The site on this Fe/B12 periplasmic-binding domain-containing protein poses a problem of mixed chemistry. Aromatic and aliphatic side chains lie among charged groups and exposed loop backbone, so a binder must cover nonpolar surface without stranding polar groups. The binder here is a 79-residue minibinder. All structures and binding effects are predictions from computer models of the interface, not measurements.

Target sequence: MRIVSLLPSATEIISALGAHQGKHHELVGISHSCDYPPEICELDVLTSTRVPVHESQLVIDQFVRQELAAGRGLYALDIDLLEKLRADVIVTQTLCDVCAVSSGDVYQAVSALPGDCNLVELAPSCLEDVYNDIIRVGDAVQSGTAARYLVMQLRGRAEAVARQQILQGERVLFLEWLDPPFSGGHWIPDLIELLGGNSCLVESGQRSGTLSWQAICDSDPDIIVVGCCGYSLEESEAALQLLSRHEAWLSLRAVRENRVIVGDGNAHFSRAGPRLIDGLELLAAKLLPASSKLTGA

Starting binder sequence: GRLTPKQRAQLRRVDFLLQRLLSNYLGLDEDTTITLPYLRDAGVDAEEVRRRFEAALRSAAAANGASPPNIEIVVEEVS

The two are predicted to dock like this:
Amino acid sequence: MRIVSLLPSATEIISALGAHQGKHHELVGISHSCDYPPEICELDVLTSTRVPVHESQLVIDQFVRQELAAGRGLYALDIDLLEKLRADVIVTQTLCDVCAVSSGDVYQAVSALPGDCNLVELAPSCLEDVYNDIIRVGDAVQSGTAARYLVMQLRGRAEAVARQQILQGERVLFLEWLDPPFSGGHWIPDLIELLGGNSCLVESGQRSGTLSWQAICDSDPDIIVVGCCGYSLEESEAALQLLSRHEAWLSLRAVRENRVIVGDGNAHFSRAGPRLIDGLELLAAKLLPASSKLTGA
Amino acid sequence: GRLTPKQRAQLRRVDFLLQRLLSNYLGLDEDTTITLPYLRDAGVDAEEVRRRFEAALRSAAAANGASPPNIEIVVEEVS
């Protein structure tokens, strides 16, 4: 089964399923955004921006206006390479037509190719949708048994965290950006609930959204988790320097009481794939009482 | 010049970041500044990073009906 993945989470799902079944699935192409596991970075990249990023702002603005008025997308799919790869399955996303090749452009490209290709479209809103997407991808690549086993393992790991009841109703604000502040939506509130907490300012299945500092202060969270979207742990830690003299931030009780937790936004929280459970387990470990941690210090 | 594989991977992550951020800026009537923290030791020219982010953001803003000049990207070096 030859597979093209046009989003990072699908690349991670397909790779995880391949680890269970050996070589029966072959990921043959990725998007320009795919970076994990590291060995997939050698694969053919099927997408690129059409925007002339090295030109002046005026030239860029004119190009964008022209292309959108003509109904053309701003990201290119390499049709010749896609035909050459002879994919049996293509996995794509439907969430953002501006930030990636749209599902409409993928549909048109696939329908113009000779042969049969199964197109799978992902639009997860919550953790349950992520589990269902693993199964949908697994079934599409003839790995339904491996996919159900993977979901069972992920659910079991999540349940093990939930049984610890680490946060006993504590209120958690997750920030996926700092200036301006963005809430962590979609599946992030589900992770907070699995920890035993309550999500501040965003509920499961809601999109991430810009927050006012007044709303953040009024919500008075017990804990703040920072996982800057697209940023590693180290990058997210460094990004907090932006708030080192920020009056509203410094006034927050969670900040004053040193209850700010930093995570890897890119690897663990911004992708709707299996590593969300790794992120959950890492948050659980960071939130354990100090007495519990002293045995390993 | 040339970007290393690690630097290229970092810039690709930026495109994914913008997918998540830009849905929140649809229809903003006022100028908004997005601050992009940038590690000094990344070995990538900060102006190149800013240009890539700004181009992608202007593309998304225009596609969703926002005026391209209503969003500004500021790169802040952090350590």
């Amino acid at each position: 089964m030859r597979i093209v993945s046009l989003l990072p989470s699908a690349t991670e799902i397909i790779s995880a399923l391949g680890a269970h079944q050996g070589k029966h699935h072959e990921l043959v192409g990725i998007s320009h955004s795919c970076d994990y596991p590291p060995e997939i970075c050698e694969l053919d990249v099927l997408t690129s921006t059409r925007v002339p990023v090295h030109e002046s702002q005026l030239v860029i603005d004119q190009f964008v206006r022209q292309e959108l008025a003509a109904g053309r997308g701003l990201y290119a799919l390499d049709i010749d390479l896609l035909e050459k790869l002879r994919a049996d399955v293509i996995v794509t996303q439907t969430l953002c037509d501006v930030c990636a090749v749209s599902s409409g452009d993928v549909y048109q490209a696939v329908s113009a190719l000779p042969g049969d290709c199964n197109l799978v479209e992902l639009a997860p809103s919550c953790l349950e949708d992520v589990y269902n997407d693993i199964i949908r991808v697994g079934d599409a690549v003839q790995s339904g048994t491996a996919a159900r086993y993977l979901v069972m393992q992920l659910r079991g790991r999540a349940e093990a965290v939930a049984r610890q009841q680490i946060l006993q109703g504590e209120r958690v604000l997750f920030l996926e950006w700092l200036d301006p502040p963005f809430s962590g939506g979609h599946w992030i509130p589900d992770l907070i609930e699995l920890l035993g907490g309550n999500s501040c300012l965003v509920e499961s299945g809601q999109r991430s959204g810009t927050l006012s500092w007044q709303a953040i202060c009024d919500s008075d969270p017990d804990i703040i988790v920072v996982g800057c979207c697209g940023y590693s742990l180290e990058e997210s830690e460094a990004a907090l320097q932006l708030l080192s003299r920020h009056e509203a931030w410094l006034s927050l009780r969670a900040v004053r009481e040193n209850r700010v937790i930093v995570g890897d936004g890119n690897a663990h929280f911004s992708r709707a794939g299996p590593r969300l459970i790794d992120g959950l387990e890492l948050l659980a470990a960071k939130l354990l009482p100090a007495s519990s941690k002293l045995t390993g210090a | 010049g040339r970007l290393t594989p690690k630097q290229r991977a970092q810039l690709r992550r930026v495109d994914f970041l913008l997918q998540r951020l830009l849905s929140n800026y649809l229809g903003l009537d006022e100028d908004t500044t997005i601050t992009l923290p940038y590690l000094r030791d990344a070995g990538v020219d900060a102006e190149e990073v800013r240009r890539r982010f700004e181009a992608a953001l202007r593309s998304a803003a225009a596609a969703n009906g926002a005026s391209p000049p209503n969003i500004e990207i500021v790169v802040e070096e952090v350590s």

The binder initially meets the target through both of its helices, its first strand and its C-terminal end. Each variant is built on, and compared with, the current lead, meaning the best design up to that point.

The Leu26 to Gln variant, modelled in complex with the target, is seemingly a stronger binder. Leu26, in the binder's first helix, has no persistent target contact, and Gln only grazes the target's Arg207. An amide may suit this exposed edge better, though contacts also change elsewhere: binder Arg20 gains a hydrogen bond to the backbone of target Ser270, while Arg12 loses one to the backbone of target His32. Gln26 is carried forward.

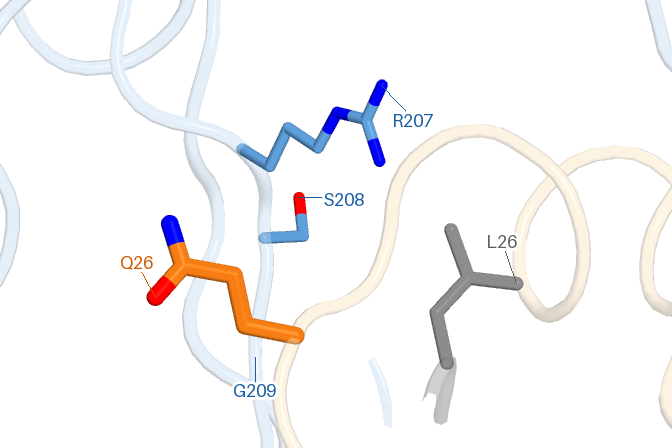
Leu26 to Gln near target Arg207, Ser208 and Gly209, with the earlier binder overlaid on the new pose, the old side chain gray, the new one orange and target residues blue. These views use one predicted model apiece and draw its polar contacts as dashes; the discussion ignores those that don't recur across predictions.

The Ile34 to Val variant is predicted to bind less strongly. Both side chains rest against the target's Pro180 from the binder's first strand. Valine is one carbon shorter and may fill the space less well, although the contacts show no clear local loss. Ile34 stays.

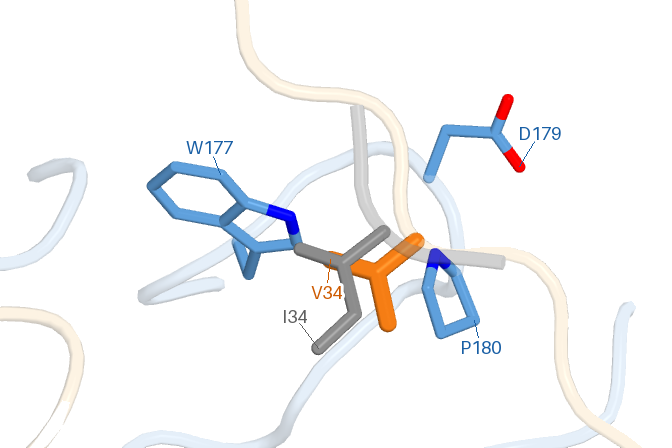
Ile34 to Val beside target Trp177, Asp179 and Pro180.

With Gln19 to Glu, predicted affinity shows little departure from the current lead. Gln19, in the first helix, hydrogen bonds to the target's Gln93 and lies against Leu95 and Cys99, whereas Glu keeps only the Cys99 contact. The lost interactions may be worth little, or may be offset by a new hydrogen bond from binder Arg13 to target Tyr231. The substitution is not adopted.

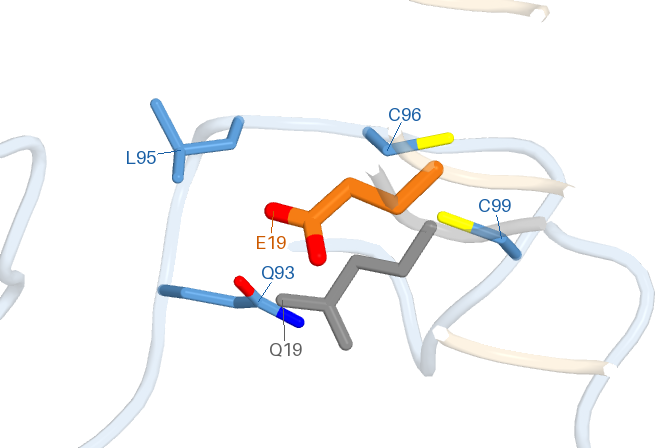
Gln19 to Glu with target Gln93, Leu95, Cys96 and Cys99.

Given Leu17 to Ala, predicted binding drops. Leu17 reaches from the first helix to the target's Trp177 and Cys229, while Ala touches Tyr231 instead. A methyl group presumably cannot replace the nonpolar surface that leucine lays against the tryptophan ring. Leu17 is retained.

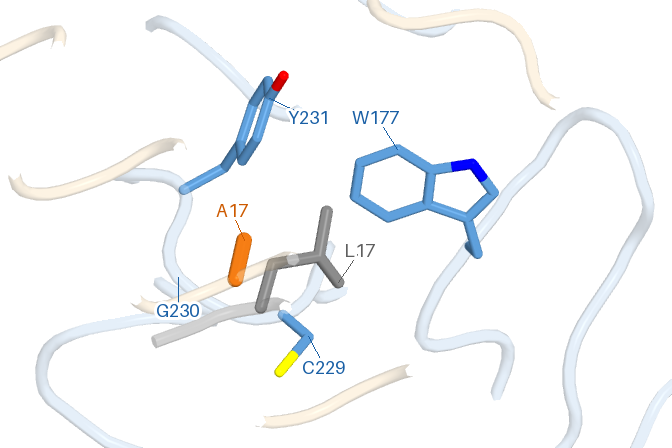
Leu17 to Ala among target Trp177, Cys229, Gly230 and Tyr231.

Modelling of Phe16 to Arg together with Leu36 to Arg places the variant far below the current lead, with no reliable bound arrangement. In the lead, Phe16 of the first helix contacts the target's Pro8, Cys229, Ser270 and Arg271, and Leu36 of the first strand covers Trp177. A positive charge near Arg271 could be repelled, and one at position 36 could spoil a hydrophobic contact. The two effects cannot be separated, and neither substitution is kept.

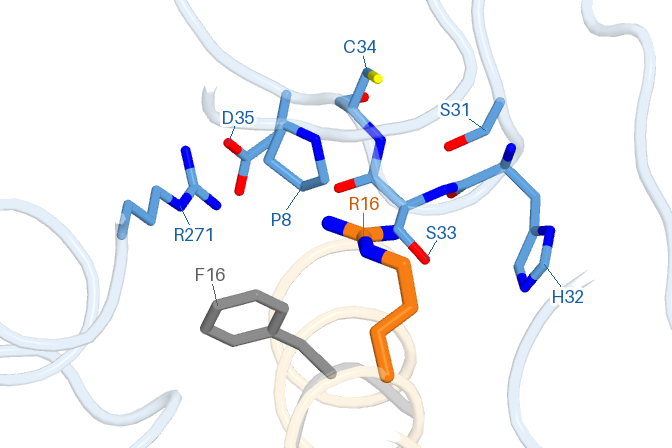
Phe16 to Arg, overlaid on the earlier design's pose, with target Pro8, Ser31 to Asp35, and Arg271.

The variant combining Tyr25 to Arg and Pro68 to Phe appears, in the modelled complex, to be a much stronger binder. Tyr25, in the first helix, leans on the target's Phe182, but Arg25 has no lasting contact, and the binder's loop position 68 has none before or after. Local contacts therefore do not explain the gain. It may reflect a reseating of the first helix, since binder Arg8 now hydrogen bonds to the backbone of target His32 and binder Leu11 meets target His32 and Thr49. Neither substitution can be credited alone, and both are carried forward.

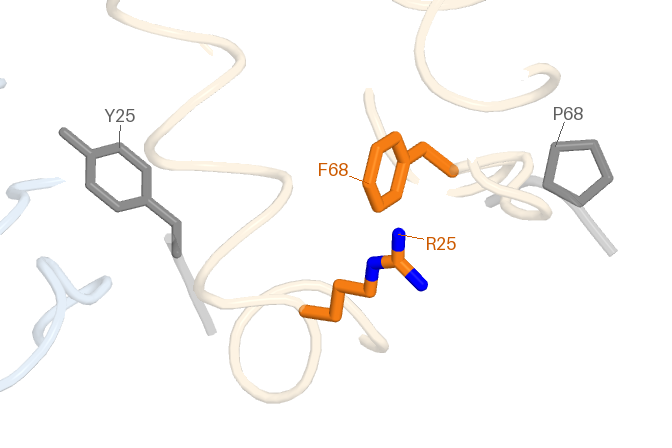
Tyr25 to Arg and Pro68 to Phe, with the earlier binder overlaid on the new pose and no target residue near enough to draw.

The Phe16 to Glu variant is expected to bind more strongly. Glu keeps the contacts that Phe makes with the target's Cys229 and Gly230 and gives up Ser270, so an aromatic ring seems unnecessary here. A negative charge may suit the neighbourhood of target Arg271, although no salt bridge appears. The binder's N-terminus also settles onto the target: Gly1 forms a backbone-to-backbone hydrogen bond with target Thr49, and Leu3 meets target Thr47 and Tyr75. This variant becomes the current lead.

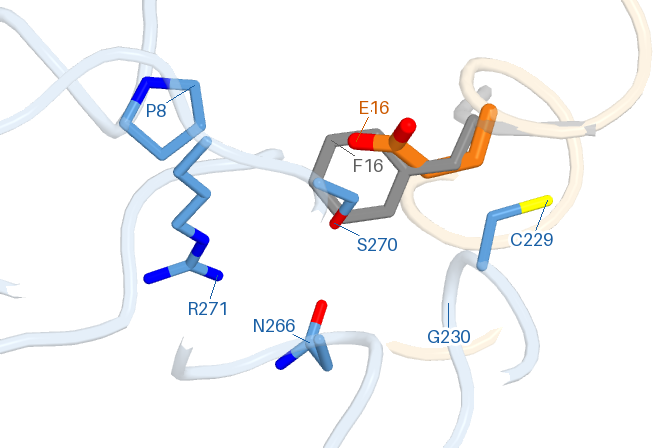
Phe16 to Glu with target Pro8, Cys229, Gly230, Asn266, Ser270 and Arg271.

For Gly1 to Pro, predicted affinity shows a steep decline from the current lead. The backbone hydrogen bond to the target's Thr49 disappears, and Pro finds no stable partner. Binder Leu3 also leaves target Thr47 and Tyr75. The proline ring restricts the backbone and ties up its nitrogen, which plausibly prevents the terminus from lying along the target strand. Gly1 stays.

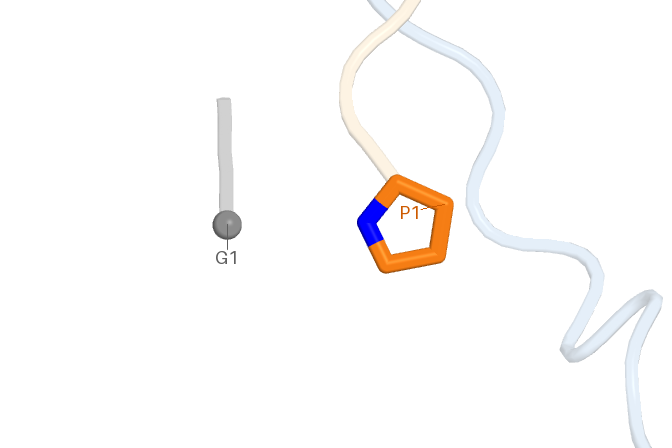
Gly1 to Pro, with the earlier binder overlaid on the new pose and no target residue within drawing range.

Given Arg51 to Phe and Ala63 to Leu, both in the second helix, computed binding drops sharply. Arg51 forms a salt bridge with the target's Asp61, which Phe trades for contact with Gln57. Ala63 brushes target Ala100 and Ser102, whereas Leu brushes Gly71, Arg72 and Gly73. The binder's N-terminal contacts with target Thr47 and Thr49 are also lost. The missing charge pair or the added bulk could be responsible, and both substitutions are discarded.

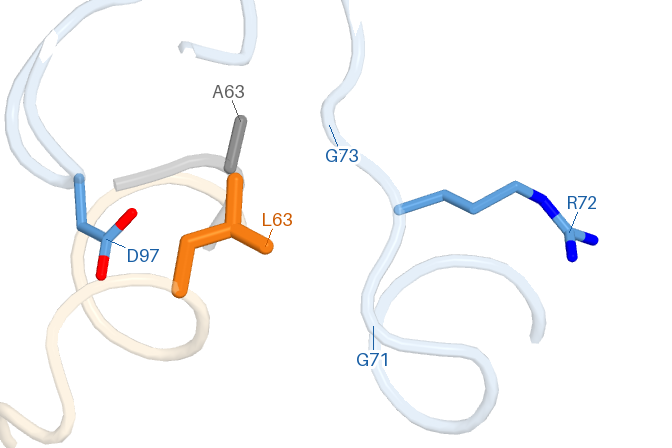
Ala63 to Leu near target Gly71, Arg72, Gly73 and Asp97, with the earlier binder overlaid on the new pose.

Evaluating Gln19 to Phe with Ala56 to Val puts predicted binding far below that of the current lead. Gln19, which now rests on the target's Val98, gives way to a ring that only skims Gln93 and Leu95. In the second helix, Ala56 sits against target Tyr75, while Val meets Leu74 instead. The binder shifts on the target and loses N-terminal contacts, suggesting that at least one of the larger side chains does not fit. Neither is adopted.

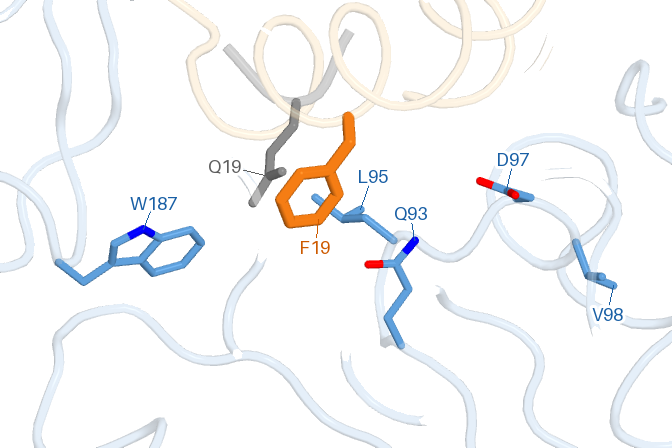
Gln19 to Phe with target Gln93, Leu95, Asp97, Val98 and Trp187.

The Asp15 to Tyr variant is predicted to be a much weaker binder, and modelling yields no trustworthy complex. From the first helix, Asp15 hydrogen bonds to the target's His32 and the backbone of Ala100 while touching Cys99. A bulky phenol is unlikely to reproduce the compact carboxylate's link between these two loops. Asp15 is retained.

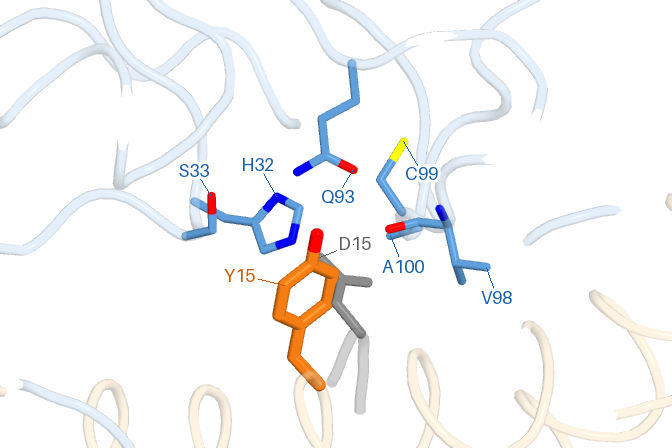
Asp15 to Tyr, overlaid on the earlier design's pose, with target His32, Ser33, Gln93, Val98, Cys99 and Ala100.

The variant with Glu16 to Ala and Thr35 to Asn is predicted to bind far less strongly. Ala16 keeps the target's Cys229 but loses Gly230, along with its own charge. In the first strand, Asn35 preserves the backbone hydrogen bonds to target Trp177 and Asp179 and the contact with Leu242, but lacks the side-chain hydrogen bond that Thr makes to Asp179. Asn also favors strands less than Thr does, and the binder's N-terminus again loses its hold. Either substitution could be the cause, and both are dropped.

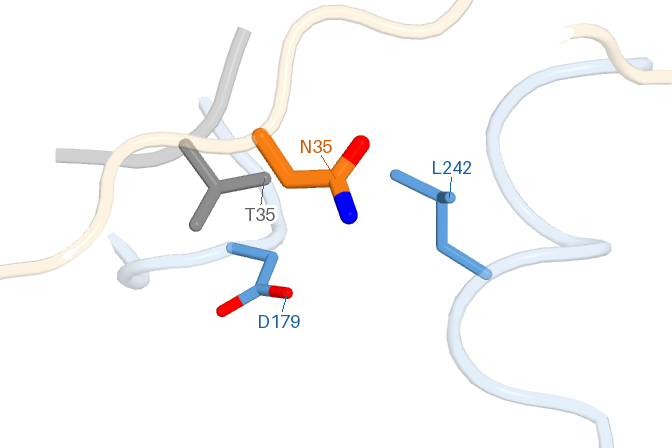
Thr35 to Asn beside target Asp179 and Leu242.

With Thr33 to His and Asn64 to Tyr, expected affinity shows a large decline from the current lead. Thr33, in the first strand, makes only glancing contact with the target's Asp179 and Pro180, and His adds a hydrogen bond to Asp179. Asn64, in the second helix, hydrogen bonds to the backbone of target Cys99, whereas Tyr merely grazes Cys96 and Val98. The new bond apparently does not make up for this loss and that of the binder's N-terminal contacts, although the two substitutions are not tested separately. The lead is unchanged.

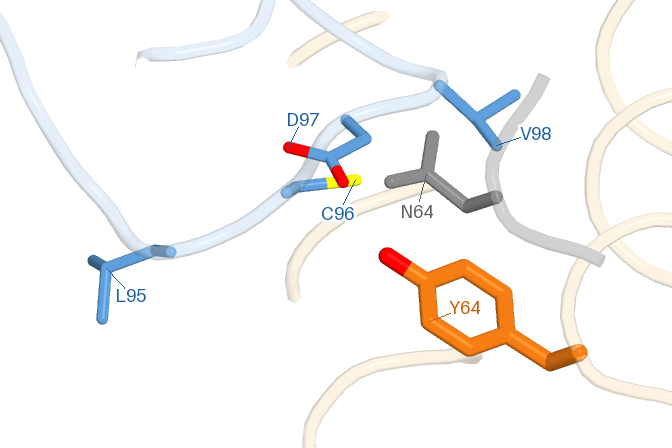
Asn64 to Tyr near target Leu95, Cys96, Asp97 and Val98, with the earlier binder overlaid on the new pose.

Given Arg13 to Phe, predicted binding falls steeply, and no dependable placement is found. Arg13, in the first helix, forms a salt bridge with the target's Glu235, hydrogen bonds to the backbone of Gly230 and lies along Gly230 and Tyr231. Phe can supply neither polar interaction, which likely removes an anchor. Arg13 stays.

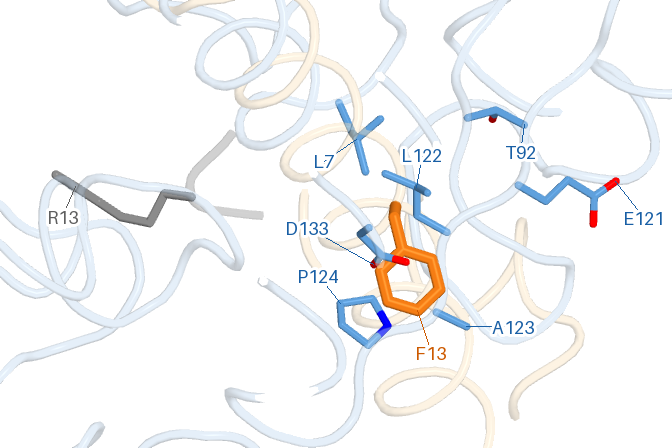
Arg13 to Phe, overlaid on the earlier design's pose, with target Leu7, Thr92, Glu121 to Pro124, and Asp133.

Modelling of Leu21 to Lys places it far below the current lead and leaves its position on the target uncertain. Leu21 makes only light contact with the target's Phe182, too little to explain so large an effect. Lys may bring charge into a nonpolar environment or disturb the packing of the first helix within the binder. Leu21 is kept.

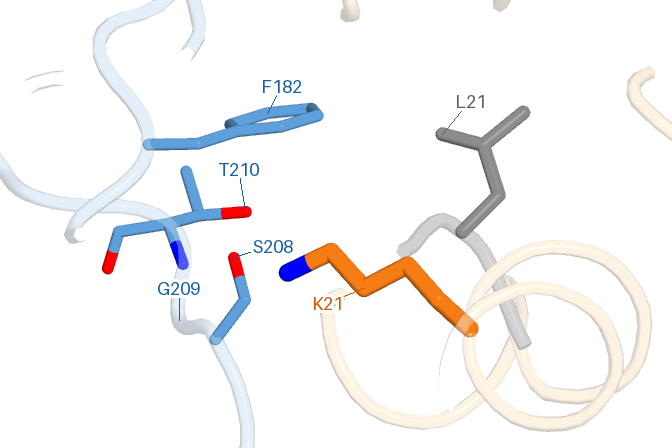
Leu21 to Lys, overlaid on the earlier design's pose, with target Phe182, Ser208, Gly209 and Thr210.

The Asn24 to His variant, modelled with the target, is seemingly a much weaker binder. Asn24, in the first helix, hydrogen bonds to the backbone of target Ser208 and Thr210 and touches Gly209. His engages this loop more extensively, bonding to the backbone of Ser208 and Gly209 and the side chains of Ser208 and Thr210, and it also reaches Phe182. However, binder Gly1 loses target Thr49, and Leu3 loses target Thr47 and Tyr75. The larger ring may gain local contacts at the cost of the overall fit. Asn24 is retained.

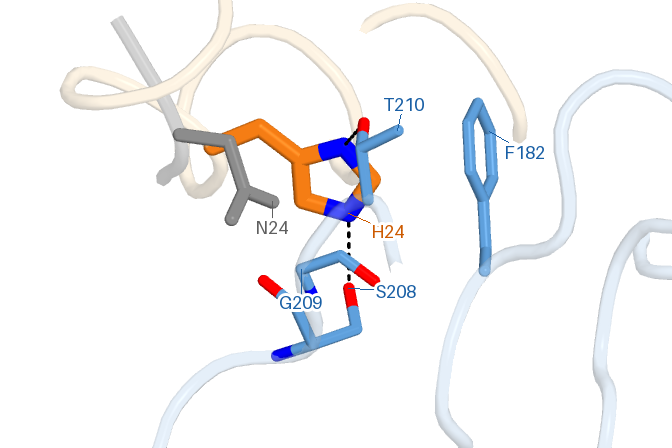
Asn24 to His with target Phe182, Ser208, Gly209 and Thr210.

The best design overall therefore carries Phe16 to Glu, Tyr25 to Arg, Leu26 to Gln and Pro68 to Phe. It is predicted to bind far more strongly than the starting design, with a confidently modelled interface.

Final binder sequence: GRLTPKQRAQLRRVDELLQRLLSNRQGLDEDTTITLPYLRDAGVDAEEVRRRFEAALRSAAAANGASFPNIEIVVEEVS

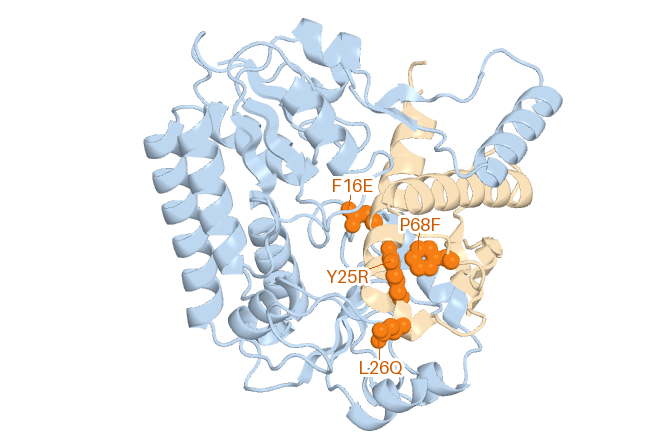
The whole final complex, with the target pale blue, the binder pale orange and the side chains that differ from the start as orange spheres.

The predictions favor a first helix with well-matched polar anchors: Arg13 for target Glu235 and Gly230, a compact Asp15 for target His32 and Ala100, and Asn24 for the backbone of target Ser208 and Thr210. Binder Arg12 and Arg20 also pair with target Asp35 and Glu176, though neither is varied. Glu is preferred to Phe at binder position 16, and polar residues suit positions 25 and 26, with Arg25 supported only in combination with Phe68.

Around target Trp177, Pro180 and Phe182, the models favor full-sized aliphatic side chains at binder positions 17, 21 and 34, and the lead also keeps Leu36 there. Binder Thr35 bonding to target Asp179, Arg51 to target Asp61 and Asn64 to target Cys99 are worth preserving, although the evidence comes from paired substitutions. A flexible Gly1, with Leu3 beside target Thr47, Thr49 and Tyr75, also appears valuable, since several much poorer variants lose these contacts. The predictions argue against aromatic rings in place of the polar anchors, trimming Leu17 or Ile34, Lys at position 21, Pro at the N-terminus, and extra local contacts that come at the expense of the rest of the interface.